Here is our target, the bacterial ribonuclease VapC: MSFVLDTDHCVAVLRGRLDVNRFVEPGAMLYITAITVSELIYGAHKSDRPEVHMAAIDELLAAVVVLPFDTSAARQTGQLKDGLRRAGLLPGEADLQIAGIVLSYGHTLVTHNRRHFERVPGLELVDWL

And here is the starting binder, a nanobody: QVQLVESGGGSVQPGGSLRLSCVVSGYTYFTLFRGWFRQVPGKGLEWVSGITRYTGNTYYADSVKGRFTISQDNAKNTVYLQMNSLKPEDTAMYYCAATNPLGIGSDDYAYWGKGTQVTVSS

Predicted starting complex, target first:
Amino acid sequence: MSFVLDTDHCVAVLRGRLDVNRFVEPGAMLYITAITVSELIYGAHKSDRPEVHMAAIDELLAAVVVLPFDTSAARQTGQLKDGLRRAGLLPGEADLQIAGIVLSYGHTLVTHNRRHFERVPGLELVDWL
Amino acid sequence: QVQLVESGGGSVQPGGSLRLSCVVSGYTYFTLFRGWFRQVPGKGLEWVSGITRYTGNTYYADSVKGRFTISQDNAKNTVYLQMNSLKPEDTAMYYCAATNPLGIGSDDYAYWGKGTQVTVSS
């Protein structure tokens, strides 16, 4: 069982608001996307203490596996984008890319933003917040 | 169930040394910061030292800098506190804690040990 944490969950972990051990079996693999890394770094640079937040992000990145936006994810994202556009349900580009990455690996996305992802066909979702 | 178990406390004369150990058992995702606190009877909890689990950065309270060294062995899931040049004011119950990297205050720690007593006296 493999889980990809969305940005909201990563922030909750860094702030001590989420204990993931309540939701996963020992030895479960935890992932984040490169898209989430970008969002976390942006948030750190915007903050009043960028160096503190960057150090915390570095610790998190050492604890998880970061999934890239590679060619497979890009193909999934492009295909997904056309389907959702035709249905009038196109989300923001970051959410679309996150979905494309997660679909390409067949993992479960952990997010508090069900509204943006529930319309993505074949994407397994859970919310731990 | 996550448990933190301290050991290595005891009695020592001023100027002596002790090494505390904290074994973390059970599964702990994202307890990314581990550290030591101490409590003198009748006083509040004082942060002593901390270490980041994966990157290995170390932090110390001013009262112990140069005398105490925090370290870890992640293969054994164990955190150590080497205490040198001990003083009577170091006498306290020492607690191991594990939490998130942004939480250095006691309110943010997720898991606590039961403590090990350190006594420094003639």
């Amino acid at each position: 069982m493999s889980f990809v944490l969305d940005t909201d969950h990563c922030v909750a972990v860094l702030r001590g608001r989420l204990d993931v051990n309540r939701f996963v079996e020992p030895g479960a693999m935890l992932y984040i996307t490169a898209i989430t890394v970008s969002e976390l770094i942006y948030g750190a640079h915007k903050s009043d203490r960028p160096e503190v937040h960057m150090a915390a992000i570095d610790e998190l990145l050492a604890a998880v596996v970061v999934l890239p936006f590679d060619t497979s994810a890009a193909r999934q994202t492009g295909q997904l984008k056309d389907g959702l556009r035709r249905a009038g349900l196109l989300p923001g580009e970051a959410d679309l890319q996150i979905a494309g990455i997660v679909l390409s690996y067949g993992h479960t996305l952990v997010t508090h933003n069900r509204r943006h992802f529930e319309r993505v066909p074949g994407l397994e979702l859970v919310d731990w917040l | 169930q996550v448990q933190l178990v301290e050991s290595g406390g005891g009695s020592v004369q001023p100027g002596g040394s002790l090494r505390l150990s904290c074994v973390v058992s059970g599964y702990t995702y994202f307890t990314l910061f581990r550290g030591w606190f101490r409590q003198v009877p009748g006083k509040g909890l004082e942060w002593v030292s901390g270490i980041t689990r994966y990157t290995g950065n170390t932090y110390y309270a001013d009262s112990v800098k140069g005398r105490f060294t925090i370290s870890q062995d992640n293969a054994k899931n164990t955190v150590y506190l080497q205490m040198n040049s001990l003083k009577p004011e170091d006498t306290a119950m020492y607690y191991c804690a594990a939490t998130n990297p942004l939480g250095i205050g006691s309110d943010d720690y997720a898991y606590w040990g039961k403590g090990t007593q350190v006594t420094v006296s003639s």

The site is largely helical. The binder's CDR1 lies against a hydrophobic patch that includes the target's Val20, Leu30 and Ala63. CDR2 gathers around the target's Glu59, and CDR3 reaches its Leu14 to Gly16 and Asp19. We number each chain sequentially, without an antibody scheme. However plausible they look, all the structures and binding effects are computed, not measured.

## Candidate 1

We begin with T28D, Y54Q and N100L. The binder's Thr28 grazes the target's Asn21, Tyr54 rests on its Glu59, Ala62 and Ala63, and Asn100 meets its Leu14 and Gly16.

For binding, this set is predicted to be strongly detrimental. No reliable pose emerges, so we can only suspect that losing the ring at 54 contributes.

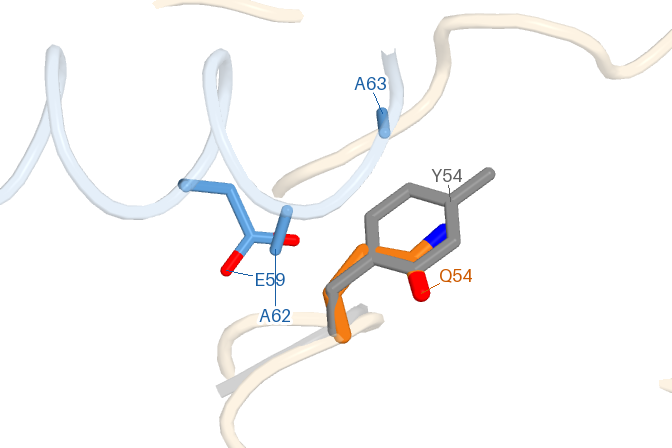
Y54Q by the target's Glu59, Ala62 and Ala63, with the old side chain gray, the new orange and target residues blue. Throughout, dashed lines are the polar contacts of just the one model drawn; the description keeps to bonds found in a majority of the models.

## Candidate 2

Back on the starting design, take Y54N, T55I and Y111H. Beside Tyr54, the binder's Thr55 hydrogen-bonds to the target's Glu59, while Tyr111 bonds to its Asp19.

With these installed, we expect an inferior binder. Again the pose is uncertain, though isoleucine clearly lacks threonine's hydrogen-bonding hydroxyl.

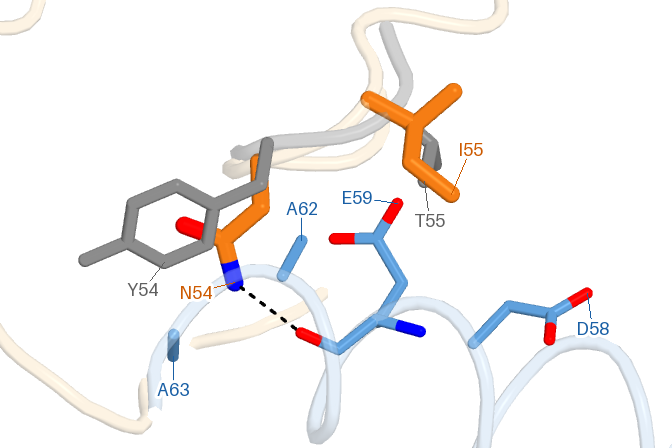
Y54N and T55I near the target's Asp58, Glu59, Ala62 and Ala63.

## Candidate 3

Now consider Y27H, Y29R and Y54W. Tyr27 lies on the target's Pro26, Tyr29 contacts its Val20, Asn21, Ala28 and Leu30, and Tyr54 covers its Glu59, Ala62 and Ala63.

The model expects binding to rise sharply, making this the best design so far. Arg29 finds a different spot, against the target's Met29 and Ala63, and hydrogen-bonds to the backbone of Ala62 and Ala63. Arginine suits carbonyls exposed at a helix end, which may explain the gain. Trp54 keeps the old contacts with a broader ring, while His27 makes only glancing contact.

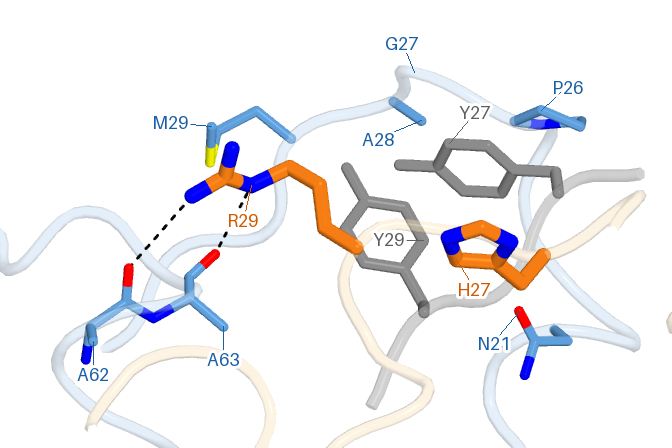
Y29R and Y27H with the target's Asn21, Pro26, Met29, Ala62 and Ala63.

## Candidate 4

On that new base come H27W, T55R and L102I. His27 brushes the target's Asn21 and Pro26, and Thr55 bonds to its Glu59. Leu102 touches the target's Leu14, Arg15 and Ala56, with a backbone hydrogen bond to Leu14.

When you put these in, predicted affinity falls steeply. Trp27 hardly engages, and Ile102 trades the target's Leu14 and Arg15 for Ala55. Arg55 reaches the target's Asp58 without forming a salt bridge and loses the side-chain bond to Glu59, a plausible cost.

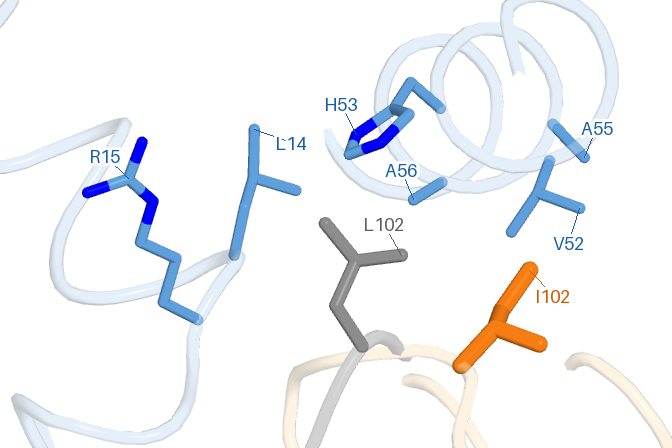
L102I among the target's Leu14, Arg15, Ala55 and Ala56.

## Candidate 5

Next are N100G, L102W and Y111I. Asn100 hydrogen-bonds to the backbone of the target's Val13, Leu102 sits by its Leu14, and Tyr111 bonds to its Asp19.

This trio is computed to be highly detrimental to binding. Gly100 has no side chain to bond with, Ile111 loses steady contact, and Trp102 moves to the target's Val52 and Ala55. CDR3 probably suffers from losing its polar anchors.

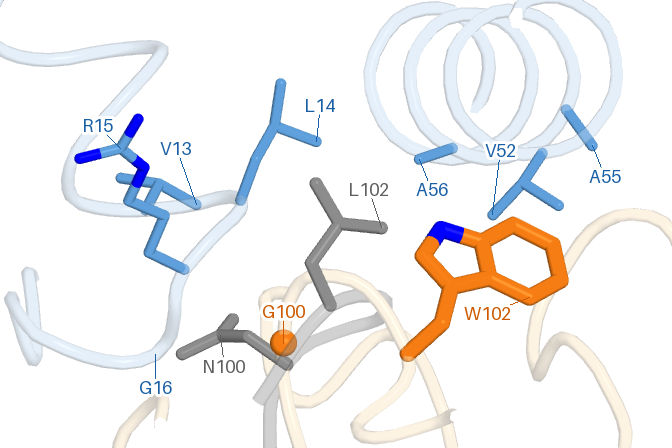
L102W and N100G with the target's Val13, Leu14, Val52 and Ala55.

## Candidate 6

Here we have Y59F, P101N and D108Y. The binder's Tyr59 skims the target's Ala55, Pro101 rests on its Ala56, and Asp108 forms a salt bridge with its Arg17.

The result should be a poorer binder, the model says. Asn101 gains a bond to the backbone of the target's Arg15, but Phe59 makes no lasting contact and Tyr108 gives up the salt bridge. That loss, or a looser loop without proline, may outweigh the new bond.

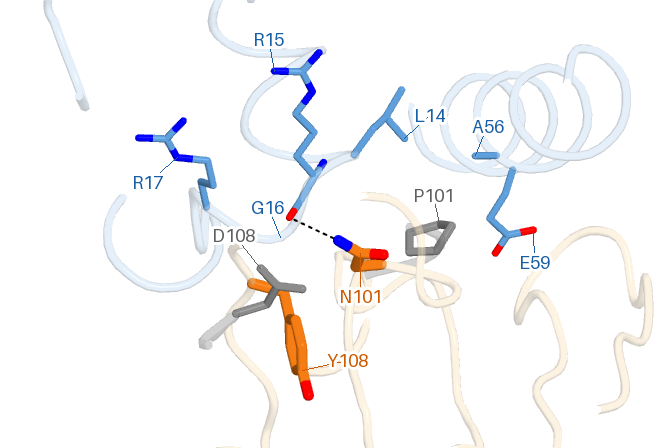
P101N and D108Y near the target's Arg15, Arg17 and Ala56.

## Candidate 7

Now take G103D, Y109F and Y111M. Gly103 grazes the target's Leu14 and Arg15. Tyr109 lies on its Gly16 and Asp19, sharing a backbone bond with Gly16, and Tyr111 also holds Asp19.

The model expects binding to fall. Asp103 stays peripheral, and neither Phe109 nor Met111 keeps steady contact. The tyrosine hydroxyls may matter along this polar edge.

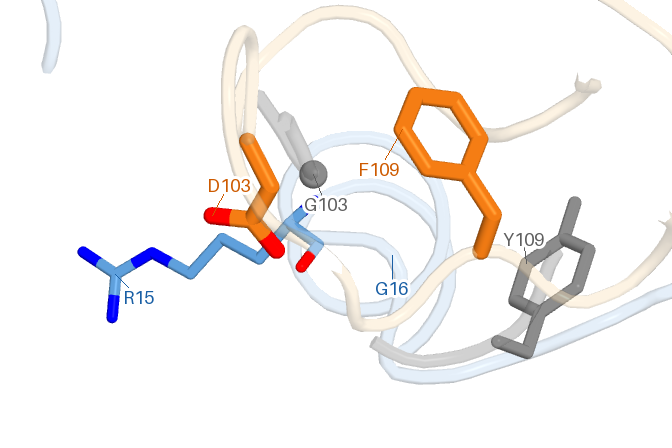
Y109F and G103D by the target's Arg15 and Gly16, with the old binder laid onto the new pose.

## Candidate 8

Still working from candidate 3, we try H27Y, F30Y and T31I. His27 and Thr31 only brush the target's Asn21, with His27 also near Pro26. Phe30 nestles among the target's Val20, Leu30, Ala63 and Val64.

Put these in, and predicted affinity rises, so we carry all three forward. Tyr30 keeps those hydrophobic contacts and adds hydrogen bonds to the backbone of the target's Ala28 and Leu30, apparently suiting a greasy pocket with a polar rim. The restored Tyr27 lies across the target's Asn21, Pro26 and Gly27, while Ile31 remains marginal.

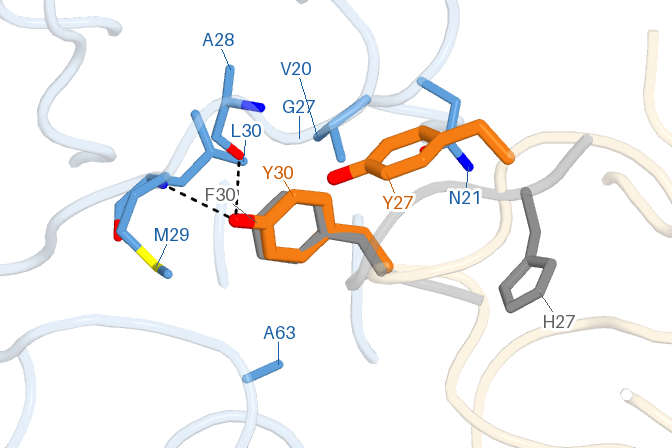
F30Y and H27Y with the target's Val20, Asn21, Ala28 and Leu30.

## Candidate 9

The next substitutions are R29L, N100M and P101L. Arg29 bonds to the backbone of the target's Ala63, Asn100 to that of its Val13, and Pro101 touches its Ala56 and Glu59.

For binding, the combination is predicted to be detrimental. Leu29 scarcely reaches the target. Met100 and Leu101 both settle against its Val13, but that packing seems not to repay the lost hydrogen bonds.

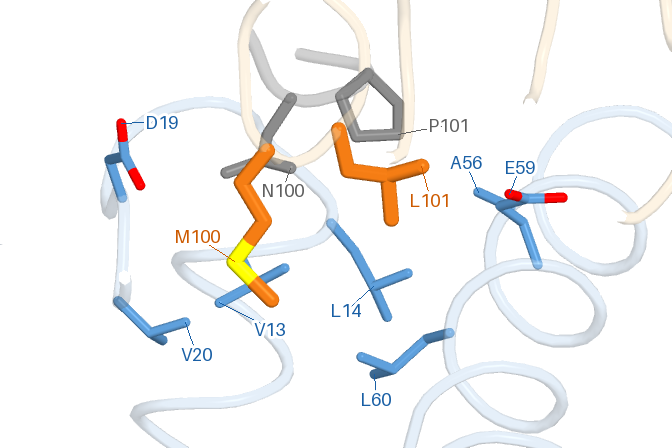
N100M and P101L near the target's Val13, Leu14 and Glu59, with the old binder laid onto the new pose.

## Candidate 10

Consider R29S, I31V and Y111T. Arg29 contacts the target's Met29 and Ala63, Ile31 skims its Asn21, and Tyr111 bonds to its Asp19.

With these installed, we expect a far inferior binder. There is no trustworthy pose to inspect, but serine and threonine are probably too short to replace the bonds of Arg29 and Tyr111.

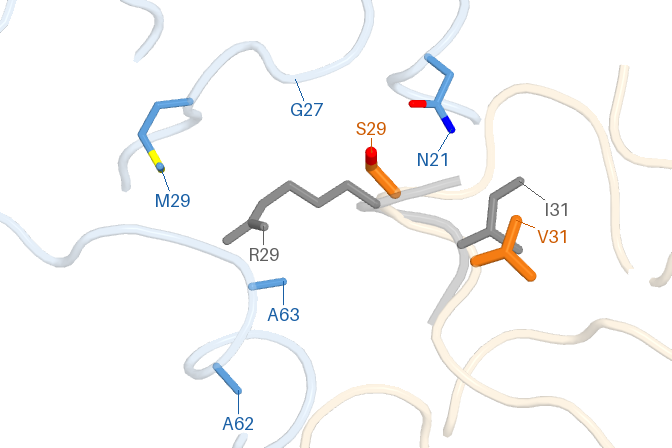
R29S and I31V near the target's Asn21, Met29 and Ala63.

## Candidate 11

Now come T55V, N57Y and Y111N. Thr55 bonds to the target's Glu59, Asn57 grazes its Ala55, and Tyr111 engages its Asp19.

The model expects binding to drop sharply. Tyr57 does gain a hydrogen bond to the target's Asp58. But Val55, threonine's shape without the hydroxyl, keeps only its backbone bond to Glu59, and Asn111 loses contact. Those losses at the target's acidic residues likely dominate.

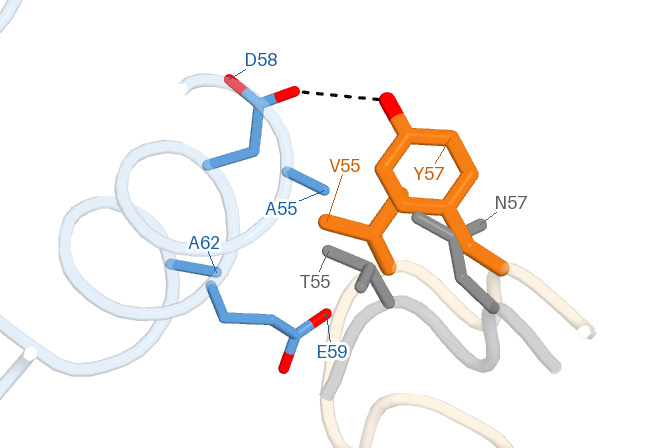
T55V and N57Y with the target's Ala55, Asp58 and Glu59.

## Candidate 12

Within CDR3, take N100I, P101K and Y109H. Asn100 bonds to the backbone of the target's Val13, Pro101 meets its Ala56 and Glu59, and Tyr109 lies along its Gly16, Leu18 and Asp19.

When you make these changes, computed affinity falls. His109 adds a bond to the backbone of the target's Arg17, but Ile100 cannot replace asparagine's bond. Lys101 lands against the target's Arg15, where like charges may repel.

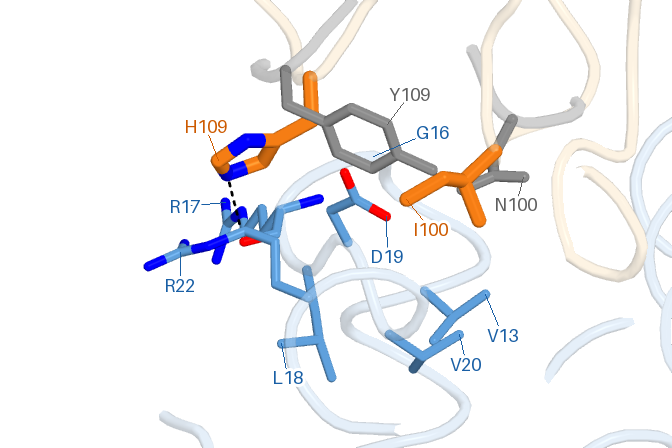
Y109H and N100I by the target's Val13, Gly16, Arg17 and Asp19.

## Candidate 13

Next are L32F, L102I and G103T. Leu32 touches the target's Glu59 and Leu60. Leu102 contacts its Leu14, Arg15, His53 and Ala56, while Gly103 hovers near Arg15.

For binding, this set is predicted to be beneficial, and it becomes the best design so far. Phe32 keeps leucine's contacts and extends to the target's Val13, Leu14 and Ala63. Ile102 touches only the target's Ala55, and Thr103 has no steady partner. Better hydrophobic filling by Phe32 is the likeliest explanation, though no candidate isolates it.

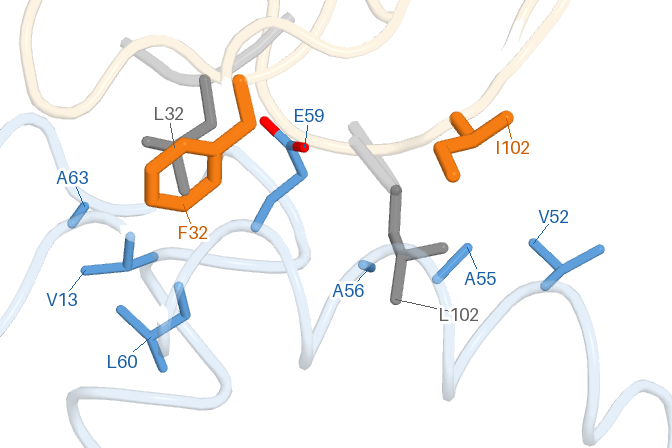
L32F and L102I with the target's Val13, Ala55, Leu60 and Ala63.

## Candidate 14

From there we try T52K, Y59K and Y111L. The binder's Thr52 hydrogen-bonds to the target's Glu59, Tyr59 brushes its Ala55, and Tyr111 bonds to its Asp19.

With these in place, the prediction is a much weaker binder, with no dependable pose. Lysine might seem attractive beside a glutamate, but it may be too long for threonine's place, and Leu111 has no hydroxyl to offer.

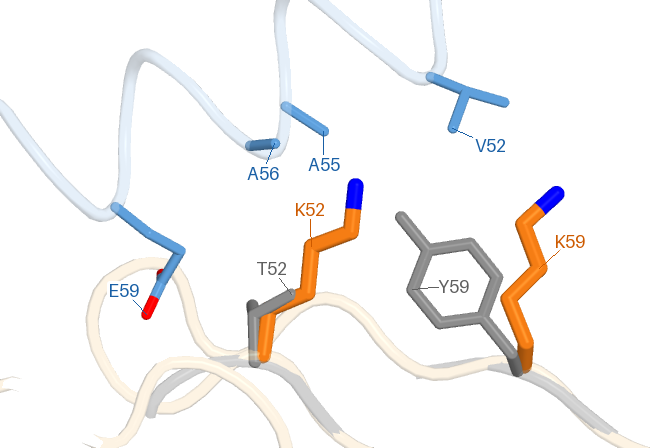
T52K and Y59K near the target's Ala55 and Glu59, with the variant laid onto the earlier design's pose.

## Candidate 15

Y30F, F32L and W54Y restore the starting residues. Tyr30 bonds to the backbone of the target's Ala28 and Leu30, Phe32 spans its hydrophobic patch, and Trp54 covers its Glu59, Ala62 and Ala63.

The model expects binding to fall a long way. The pose shifts, Phe30 lacks the hydroxyl's bonds, and Leu32 touches only the target's Glu59. Since Tyr54 keeps tryptophan's contacts, the damage more likely lies in CDR1.

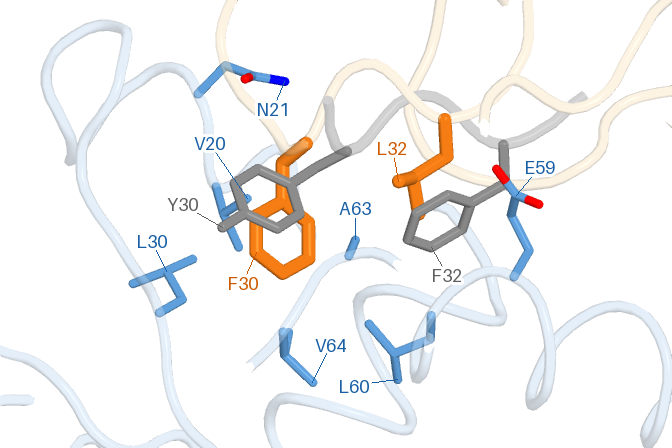
Y30F and F32L with the target's Val20, Leu30, Glu59 and Leu60.

## Candidate 16

Now consider Y27D, R29L and Y30D. Tyr27 lies over the target's Asn21, Pro26 and Gly27, Arg29 holds its Ala63, and Tyr30 sits against its Val20 and Leu30.

Put these in, and predicted affinity plunges. No convincing pose remains, plausibly because small, charged aspartates replace rings on a largely nonpolar surface.

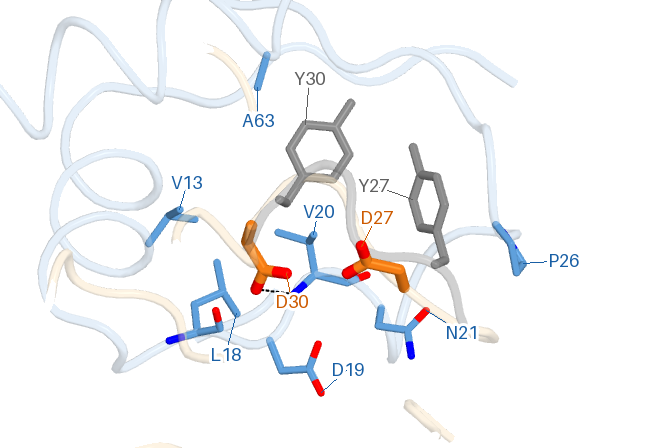
Y30D and Y27D near the target's Val20, Asn21, Pro26 and Ala63.

## What the target wants

The best design overall is candidate 13, with a confidently modelled interface and predicted binding far above the start. It carries Y29R, F30Y, T31I, L32F, Y54W, L102I and G103T: QVQLVESGGGSVQPGGSLRLSCVVSGYTRYIFFRGWFRQVPGKGLEWVSGITRWTGNTYYADSVKGRFTISQDNAKNTVYLQMNSLKPEDTAMYYCAATNPITIGSDDYAYWGKGTQVTVSS

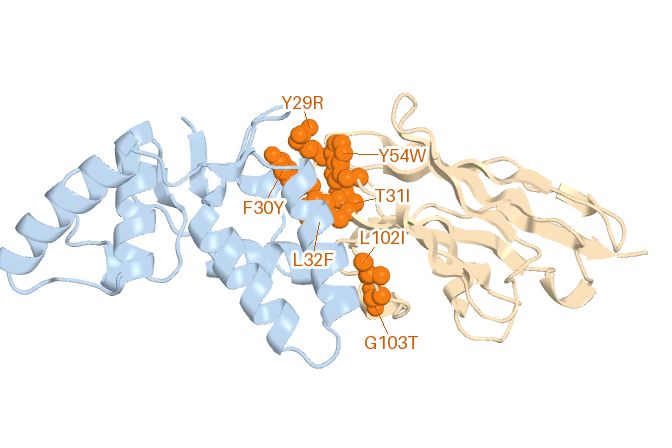
The final complex, target pale blue and binder pale orange, with side chains that differ from the start as orange spheres.

The substitutions always came in groups, so what we learn about single positions is inference. In CDR1, the predictions favor aromatic rings on the target's hydrophobic patch: Phe32 to fill it, Tyr30 to pack and bond to nearby backbone, and Tyr27 at the edge. Alongside them, they favor a long hydrogen-bond donor, Arg29, reaching the backbone of the target's Ala63.

In CDR2, they favor small hydroxyl side chains at 52 and 55 for the target's Glu59, and a large ring at 54. In CDR3, they favor Asn100 for the backbone of the target's Val13, proline at 101, and Tyr111 for its Asp19. Every candidate that replaced Tyr111 fared worse. The case for Ile31, Ile102 and Thr103 is much thinner.

The predictions argue against shrinking or charging the interface rings, putting long basic side chains at 52 or 55, and trading these hydrogen bonds for hydrophobic bulk.